Reading an antibody interface through its replacements: a Peptidase C-terminal archaeal/bacterial domain-containing protein

The target is a Peptidase C-terminal archaeal/bacterial domain-containing protein from Actinomycetes: MRLNVPAGTRTLTITASGGTGNADLYYSPTTWATTTSSTQRSTGTGNAETLTVANPPAGYNYISLYGSQAFAGASVKVQY

The starting design is an antibody Fv, with each chain numbered sequentially from its first residue: VH: EVQLVESGGGLVKPGGSLRLSCAASGFTFSDYEMSWVRQTPEKRLEWVATILPDGTPLYFPDSVQGRFTISRDNAKNSLYLQMNSLRAEDTAVYYCARVELIPEGIFLDSWGQGTTVTVSS VL: DIVMTQTPLSLSVTPGQPASISCKSSQSPENPIIVIDVNWYLQKPGQSPQLLIYLDSNRASGVPDRFSGSGSGTDFTLKISRVEAEDVGVYYCLQSNVPPPTFGGGTKVEIK

This is the structural model for those sequences.
Amino acid sequence: MRLNVPAGTRTLTITASGGTGNADLYYSPTTWATTTSSTQRSTGTGNAETLTVANPPAGYNYISLYGSQAFAGASVKVQY
Amino acid sequence: EVQLVESGGGLVKPGGSLRLSCAASGFTFSDYEMSWVRQTPEKRLEWVATILPDGTPLYFPDSVQGRFTISRDNAKNSLYLQMNSLRAEDTAVYYCARVELIPEGIFLDSWGQGTTVTVSS
Amino acid sequence: DIVMTQTPLSLSVTPGQPASISCKSSQSPENPIIVIDVNWYLQKPGQSPQLLIYLDSNRASGVPDRFSGSGSGTDFTLKISRVEAEDVGVYYCLQSNVPPPTFGGGTKVEIK
């Protein structure tokens, strides 16, 4: 998922929740967030994940949900 | 030169199983995310599942969770969809598709010819 | 889920005349920072879908320049400047940024 972050944003909070399975949350400020290209990640059991990014760069920021196991129906909320 | 060829469709009764295959050629398969997309008899398109180059799966409809398994074999340039506990609503043409992922976004740039799955008594 | 609403559901066009297809995304009510981009596909009779326009306005390789895409925010448009017989089929928009990826319901284009 690609975001267009406004200049001067101090905090970007990303929350995954709901659905079934086990999903992990990945963030990158520069390119699509993958298991190898992310700068921050939130991993755990289930789909409930939270990332807080301090002083994100303006412009395109990237968030991905991937699972080590199958998951479905998870929603992502972004606060800034 | 990108070629995606699906196989394994057929007629099956409710509760049955099918395994779909997609043979890929003309590109470095192991570098790409791959997807299954289905088209219902009403001509609606639904993105079913995506698999990362490393084999990490992502499923989109809740209705397929726990019933469908996406997998890949990068040594064989092959994508798979194992479909279990099939229902009438799974009746569709199933397409294999290559995911293009660039900094500006994500899209499906290549589709196979499709393989037909019919779930009927 | 983001709902993609296409209008019209069908078009009957005289050859050589322009056509326009609209695709509107349901907004995320909480987050204007989330980017929505649209990809356009054509499914000709008896064929699989083919990429036509990616990321709002970029023509795929081999796509004639009579096809153009535009849009921003929630409103996206595919235009055909002069419809030809080979343009018949069903046109679909797709948003793939907000999971789950969702297609529009399709617009059937026919020659009158």
């Amino acid at each position: 998922m690609r975001l267009n972050v406004p200049a001067g944003t101090r905090t970007l909070t990303i929350t995954a929740s709901g659905g079934t399975g086990n999903a992990d949350l990945y963030y990158s400020p520069t390119t699509w967030a993958t298991t190898t290209s992310s700068t921050q990640r939130s991993t755990g059991t289930g789909n409930a994940e939270t990332l807080t990014v301090a002083n994100p760069p303006a412009g395109y920021n990237y968030i991905s949900l991937y699972g080590s196991q199958a998951f479905a129906g998870a929603s992502v909320k972004v606060q800034y | 030169e990108v070629q995606l060829v699906e196989s394994g469709g057929g007629l099956v009764k409710p509760g049955g199983s099918l395994r779909l295959s997609c043979a890929a050629s003309g590109f470095t398969f192991s570098d790409y995310e791959m997807s299954w997309v289905r088209q219902t008899p009403e001509k609606r398109l639904e993105w079913v599942a995506t698999i990362l180059p490393d084999g990490t799966p992502l499923y989109f409809p809740d209705s397929v969770q726990g019933r469908f398994t996406i997998s890949r074999d990068n040594a064989k340039n092959s994508l798979y969809l194992q479909m279990n506990s099939l229902r009438a609503e799974d009746t569709a043409v199933y397409y294999c598709a290559r995911v293009e992922l660039i900094p500006e976004g994500i899209f499906l740039d290549s589709w196979g010819q499709g393989t037909t799955v019919t779930v009927s008594s | 889920d983001i709902v993609m609403t296409q209008t019209p559901l069908s078009l009957s066009v005289t050859p050589g005349q322009p056509a326009s297809i609209s695709c509107k995304s349901s907004q995320s009510p909480e987050n204007p920072i989330i980017v929505i981009d649209v990809n356009w596909y054509l499914q000709k009779p008896g064929q699989s879908p083919q990429l036509l326009i990616y990321l709002d306005s970029n023509r795929a390789s081999g796509v004639p320049d009579r096809f153009s895409g535009s849009g921003s925010g929630t409103d996206f448009t595919l235009k055909i400047s002069r419809v030809e017989a080979e343009d018949v089929g069903v046109y679909y928009c797709l948003q793939s940024n907000v999971p789950p990826p969702t297609f529009g319901g399709g617009t059937k284009v026919e020659i009158k």

Nobody has measured affinity for any of these designs; the structures and the verdicts on binding alike are computed predictions.

What happens if light-chain N31Q and V98Y are made together? The pair is predicted to be deleterious, so the starting design remains the parent. In that parent, N31 in CDR-L1 uses its side chain to hydrogen-bond the backbone of target V78, while V98 in CDR-L3 only grazes target M1. The model cannot place either new side chain with confidence. The much bulkier Y98 may crowd its surroundings, but nothing here separates its effect from that of Q31.

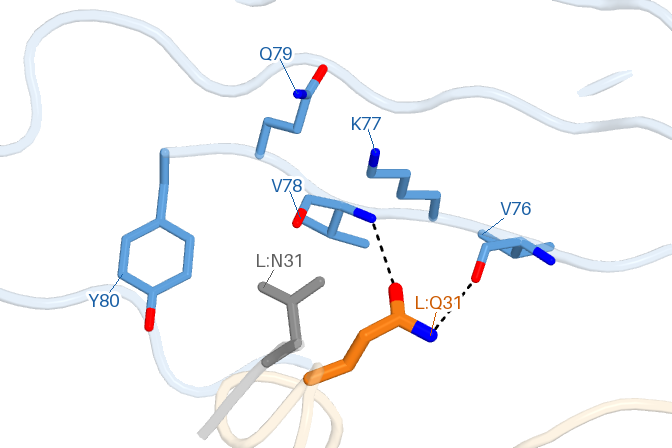
Light-chain N31Q beside target residues V76 to Y80, with the old side chain in gray, the new one in orange and the target in blue. Each close-up shows one of several predicted models, with close polar atoms joined by dashes; the text counts only contacts that most of the models share.

Now take two heavy-chain loops: what do L58F in CDR-H2 and G105S in CDR-H3 do as a pair? They are predicted to diminish binding, and the parent stays. L58 packs against target F71, and G105 lies lightly against target R2 and W32. The variant has no reliable pose, so its new contacts cannot be read. Serine allows a backbone less freedom than glycine, which may matter at 105, though the round cannot say which replacement does the harm.

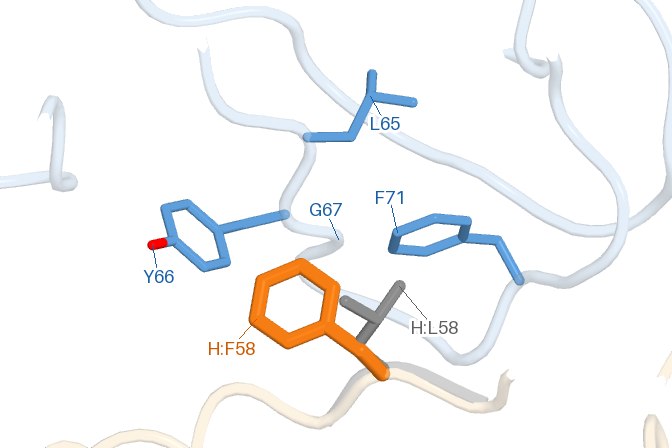
Heavy-chain L58F, laid onto the earlier design's pose, near target L65, Y66, G67 and F71.

Staying in CDR-H2, how does the design respond to heavy-chain T56R with Y59F? This round, too, is predicted to be deleterious and leaves the parent unchanged. T56 packs on target G67, and Y59 on target A70. Arginine brings length and positive charge to the first position; phenylalanine removes a hydroxyl from the second. Either change could be unwelcome, but the predicted pose is too uncertain to show how.

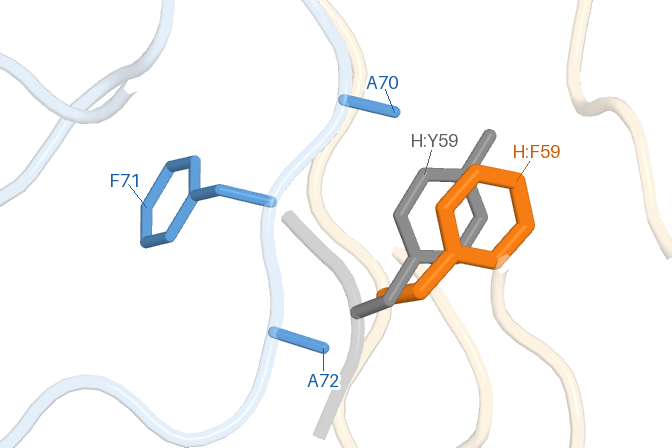
Heavy-chain Y59F near target A70, F71 and A72.

What if heavy-chain P57I accompanies L58F? Together they are predicted to boost binding, and both pass into the new parent. P57 merely brushes target G67, A70 and F71; I57 pairs backbone to backbone with G67 and packs on target Q69. F58 keeps the contact with F71 and adds target Y66. Elsewhere, some backbone hydrogen bonds are lost, from heavy-chain I102 to W32 and from E104 to R2, while P103 gains a backbone pairing with W32. A likely reason for the gain is that isoleucine, unlike proline, has a backbone NH to offer, while phenylalanine adds aromatic surface. The two effects remain unseparated.

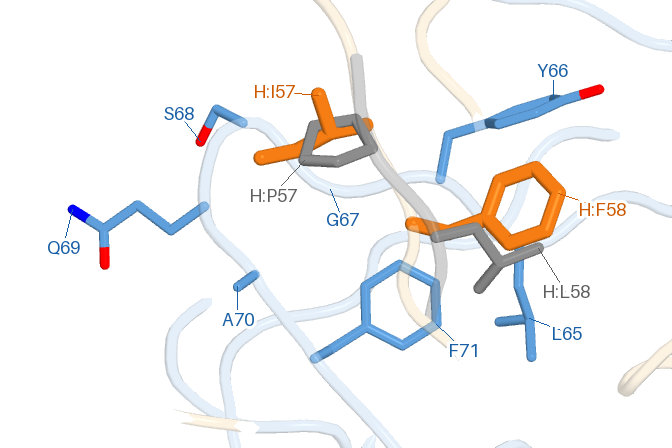
Heavy-chain P57I and L58F against the target stretch from L65 to F71.

Next, what becomes of the parent with heavy-chain L101M and light-chain N31I? The pair is predicted to be strongly deleterious, and neither is kept. L101, in CDR-H3, packs on target W32; N31 now sits only lightly against target V78. No dependable pose emerges for the variant. Isoleucine's side chain cannot hydrogen-bond as asparagine's can, which may contribute, but the share owed to M101 is unknown.

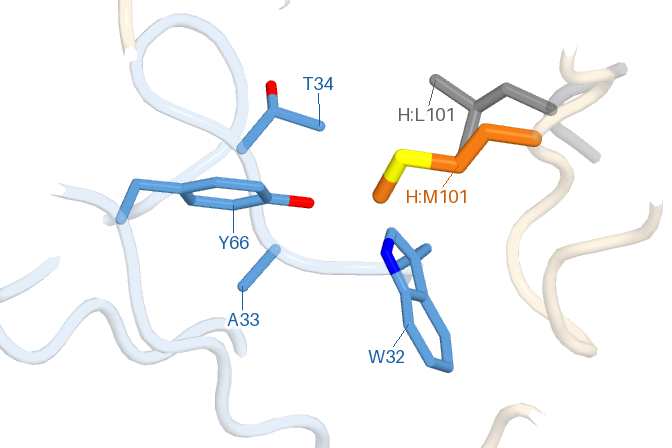
Heavy-chain L101M, laid onto the earlier design's pose, near target W32, A33, T34 and Y66.

And heavy-chain Y59S combined with light-chain D37W? This combination is predicted to diminish binding by a wide margin, so the parent holds. Y59 packs on target A70, and D37 in CDR-L1 forms a salt bridge with target R2. Tryptophan has no charge with which to replace that bridge, a plausible part of the loss. Serine also gives up most of tyrosine's surface, and with the new pose unresolved the damage cannot be divided between them.

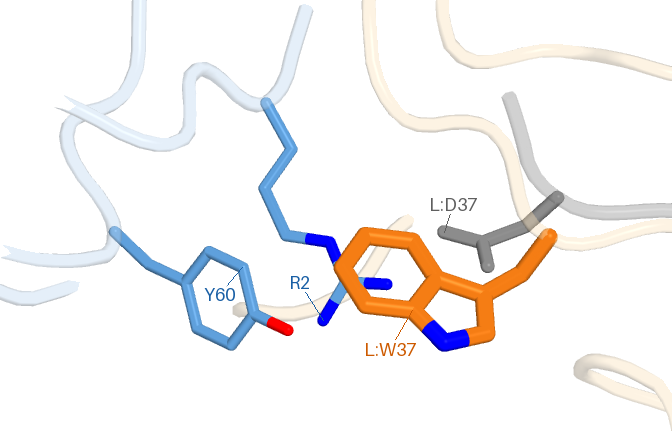
Light-chain D37W, laid onto the earlier design's pose, near target R2 and Y60.

Consider a single replacement, heavy-chain T56S: what does removing one methyl group do? It is predicted to be beneficial, and S56 enters the parent. The residue's own contacts weaken, from packing on target T35, Y66 and G67 to lighter touches on the same three. Its neighbors gain: heavy-chain L52 reaches T35, L101 reaches target T34, and light-chain N31 packs on target Y80. Light-chain V98 loses its packing on M1. The smaller side chain may let the surrounding loops settle more closely.

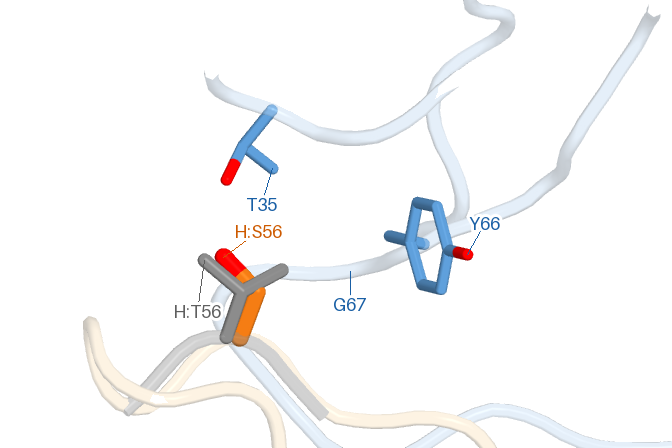
Heavy-chain T56S near target T35, Y66 and G67.

Does the design tolerate heavy-chain L101M alongside light-chain V35Y? The prediction is heavily deleterious, and the parent is retained. Yet M101 still packs on target W32 and T34, and Y35, in CDR-L1, keeps both its backbone pairing with target R2 and its packing there. The only listed loss is light-chain N97's packing on R2. These contacts do not explain so large a drop.

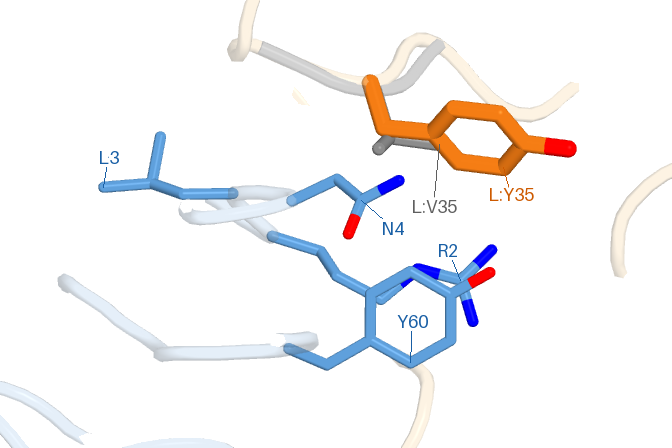
Light-chain V35Y near target R2, L3, N4 and Y60.

What about heavy-chain L52W with light-chain P32T? They are predicted to be markedly deleterious together, and the parent goes on as before. W52 keeps its packing on target Y66 but exchanges T35 for T34. Light-chain position 32 barely meets target Y80 either way. Around them, heavy-chain Q65 gives up A70 for a hydrogen bond to T20, L101 loses T34 and P103 loses T31. Tryptophan's bulk may displace these neighbors, though the pairing leaves that unproven.

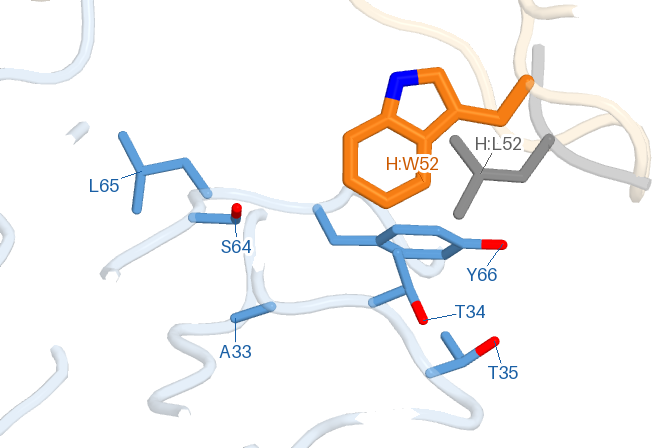
Heavy-chain L52W near target A33, T34, T35, S64, L65 and Y66.

Turn to CDR-H1, with one replacement: what does heavy-chain E33F do? It is predicted to boost binding and is carried forward. E33 just touches target T34 and Y66, whereas F33 packs firmly on T34. Heavy-chain F60, in the framework, also gains packing on target A70. A charged side chain gives way to a nonpolar aromatic one, which probably suits this contact better.

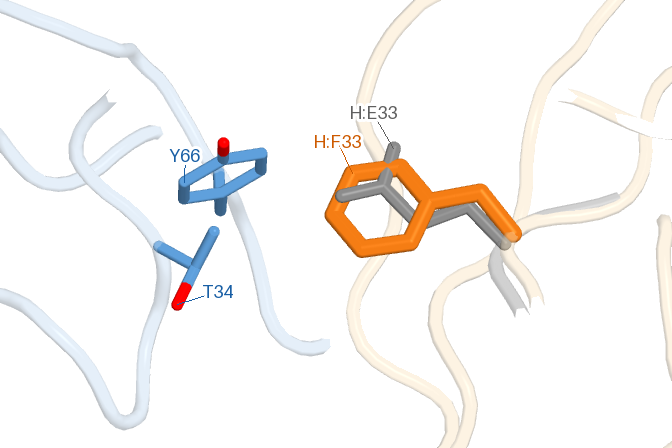
Heavy-chain E33F near target T34 and Y66.

What if light-chain N31Q returns, now accompanied by V38A? This time the pair is predicted to be beneficial, and both residues join the parent. Q31 preserves the side-chain hydrogen bond to the backbone of target V78; position 38 has no steady target contact before or after. Heavy-chain F33 adds packing on Y66, and F60 pairs through its backbone with F71. On the light chain, I33 swaps P6 for V5, while I34 loses L3 and N97 loses its backbone pairing with M1. Glutamine can evidently serve here in the model, but how much V38A contributes is unknown.

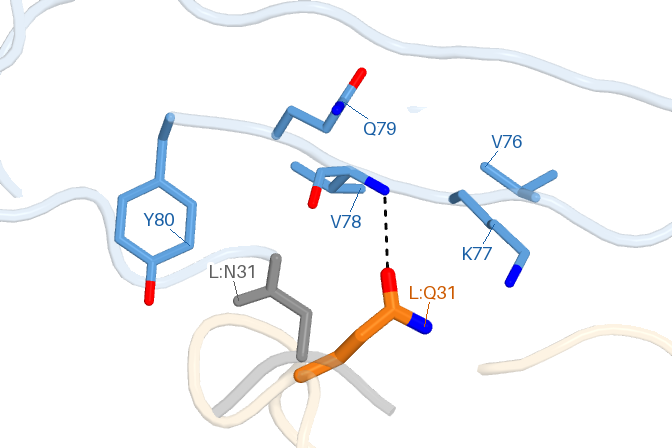
Light-chain N31Q near target V76, K77, V78, Q79 and Y80.

How does the parent fare with heavy-chain F33L and L101D? The pair is predicted to be severely deleterious and is not adopted. F33's packing on target T34 and Y66 disappears, with L33 making no steady contact. L101 had been lightly touching W32 and T34; D101 touches only T34. Light-chain Q31 picks up a hydrogen bond to the backbone of V76, evidently not enough to compensate. Losing aromatic surface and placing a charge near a tryptophan are both plausible costs.

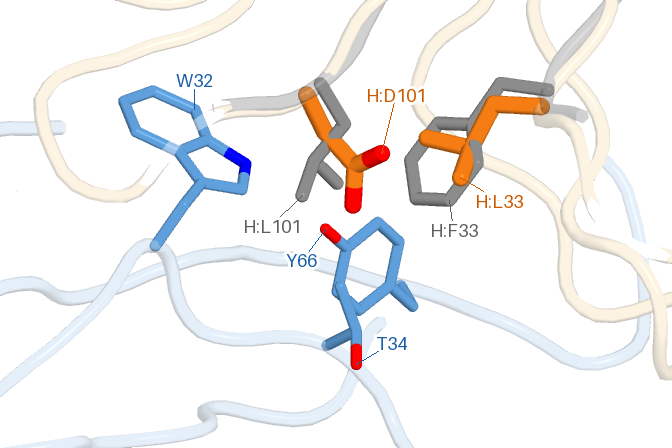
Heavy-chain F33L and L101D near target W32, T34 and Y66.

Back in CDR-H2, what do heavy-chain L52D and F58W amount to? Together they are predicted to be neutral, and the parent is left as it is. D52 loses the packing on target Y66 and only brushes T35, while W58 keeps Y66 and adds W32. Heavy-chain D54 also loses its hydrogen bond to T35, and light-chain P99 its packing on M1. The added aromatic surface at 58 may offset the losses, but the pair cannot confirm that.

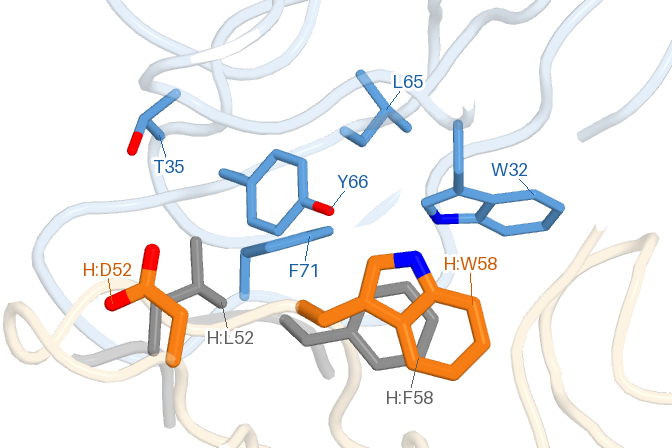
Heavy-chain F58W and L52D near target W32, T35, L65, Y66 and F71.

Suppose two tyrosines enter the light chain, Q31Y and N97Y. What follows? Binding is predicted to diminish, and the parent keeps Q31 and N97. Y31 loses the hydrogen bond to the backbone of V78 and makes no steady contact. Y97, in CDR-L3, actually gains: it packs on target R2 and W32, hydrogen-bonds R2 and pairs by backbone with M1, though its packing on M1 goes. The lost polar anchor at 31 is one possible reason, since more contact at 97 does not rescue the pair.

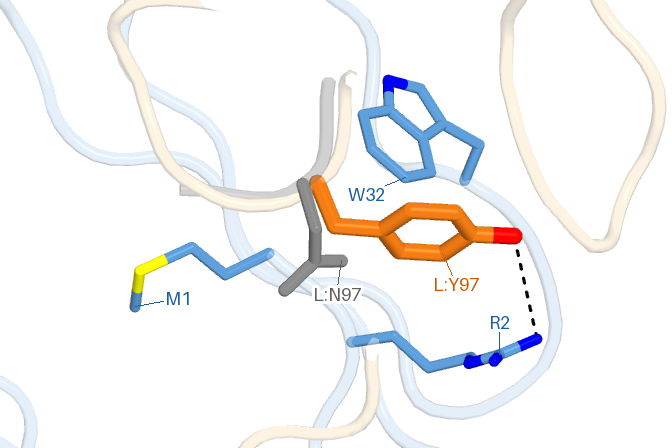
Light-chain N97Y near target M1, R2 and W32.

And heavy-chain D54T with light-chain I33G? This round is predicted to be deleterious to a large degree, and the parent does not change. T54 loses the hydrogen bond to target T35. G33 retains only the backbone pairing with target N4; packing on L3, N4, V5, V78 and Y80 vanishes. Glycine has no side chain with which to fill that space, a probable cost, although D54T may add its own.

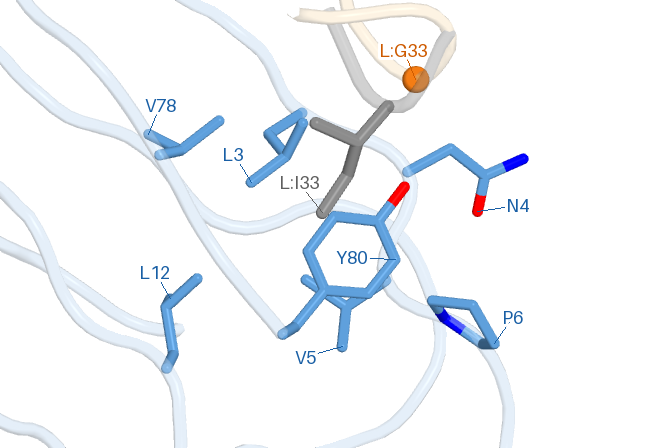
Light-chain I33G near target L3, N4, V5, P6, L12, V78 and Y80.

What of heavy-chain Y59Q paired with light-chain I33M? The two are predicted to be beneficial, and both are carried forward. Y59 now only skims target F71, A72 and G73; Q59 packs on F71 and its side chain hydrogen-bonds the backbone of G73 and A74. M33 keeps the backbone pairing with N4 and packs on L3, L12 and Y80, giving up N4, V5 and V78. There are costs: F33 loses Y66, and heavy-chain Q65 loses A70. Glutamine's polar end likely helps, with M33's share unsettled.

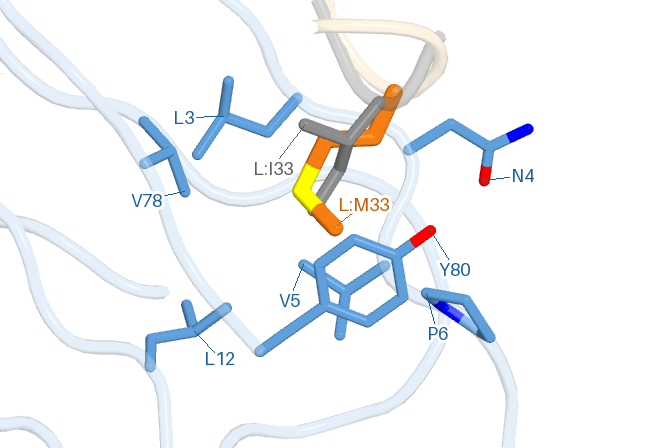
Light-chain I33M near target L3, N4, V5, P6, L12, V78 and Y80.

One replacement more: what does heavy-chain Q59N do? It is predicted to be deleterious, so the parent keeps Q59. N59 still packs on target F71 but loses both hydrogen bonds, to the backbone of G73 and of A74. Heavy-chain Q65 recovers its contacts with A70, while I57 loses its packing there. Asparagine carries the same amide on a shorter side chain, so reach is the likely difference.

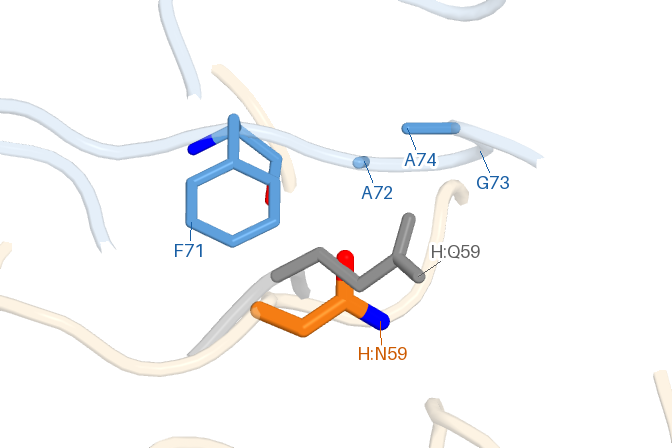
Heavy-chain Q59N near target F71, A72, G73 and A74.

The best design overall is therefore the parent that entered that last comparison. It carries heavy-chain E33F, T56S, P57I, L58F and Y59Q with light-chain N31Q, I33M and V38A, and is predicted to bind far better than the starting design: VH: EVQLVESGGGLVKPGGSLRLSCAASGFTFSDYFMSWVRQTPEKRLEWVATILPDGSIFQFPDSVQGRFTISRDNAKNSLYLQMNSLRAEDTAVYYCARVELIPEGIFLDSWGQGTTVTVSS VL: DIVMTQTPLSLSVTPGQPASISCKSSQSPEQPMIVIDANWYLQKPGQSPQLLIYLDSNRASGVPDRFSGSGSGTDFTLKISRVEAEDVGVYYCLQSNVPPPTFGGGTKVEIK

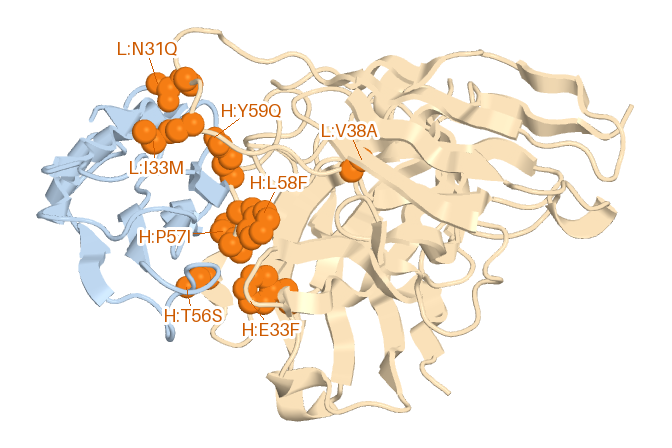
The whole final complex, with the target in pale blue, the binder in pale orange and the side chains that differ from the start as orange spheres.

What, then, does this target want from a binder? On the heavy chain, the predictions favor nonpolar, largely aromatic surface against W32, T34, Y66 and F71. F33 is supported by a replacement tested alone, I57 and F58 only as a pair. Position 56 favors small serine over threonine, also tested alone. Position 59 favors glutamine, long and polar enough to reach the backbone of G73 and A74; asparagine alone does worse. L101 is best left in place, since every pair that changes it is predicted to do much worse, though none isolates it.

On the light chain, the predictions favor a polar side chain at 31 that can reach the backbone of V78, a sizable nonpolar one at 33 against L3 and Y80, and an acid at 37 to meet the positive charge of R2. The replacements to avoid are those that lose these features: isoleucine or tyrosine at 31, glycine at 33, tryptophan at 37. Each was tried only beside another change, so these cautions are tentative. Contact counts alone also mislead: S56 touches less and is favored, while Y97 touches more within a pair that is not.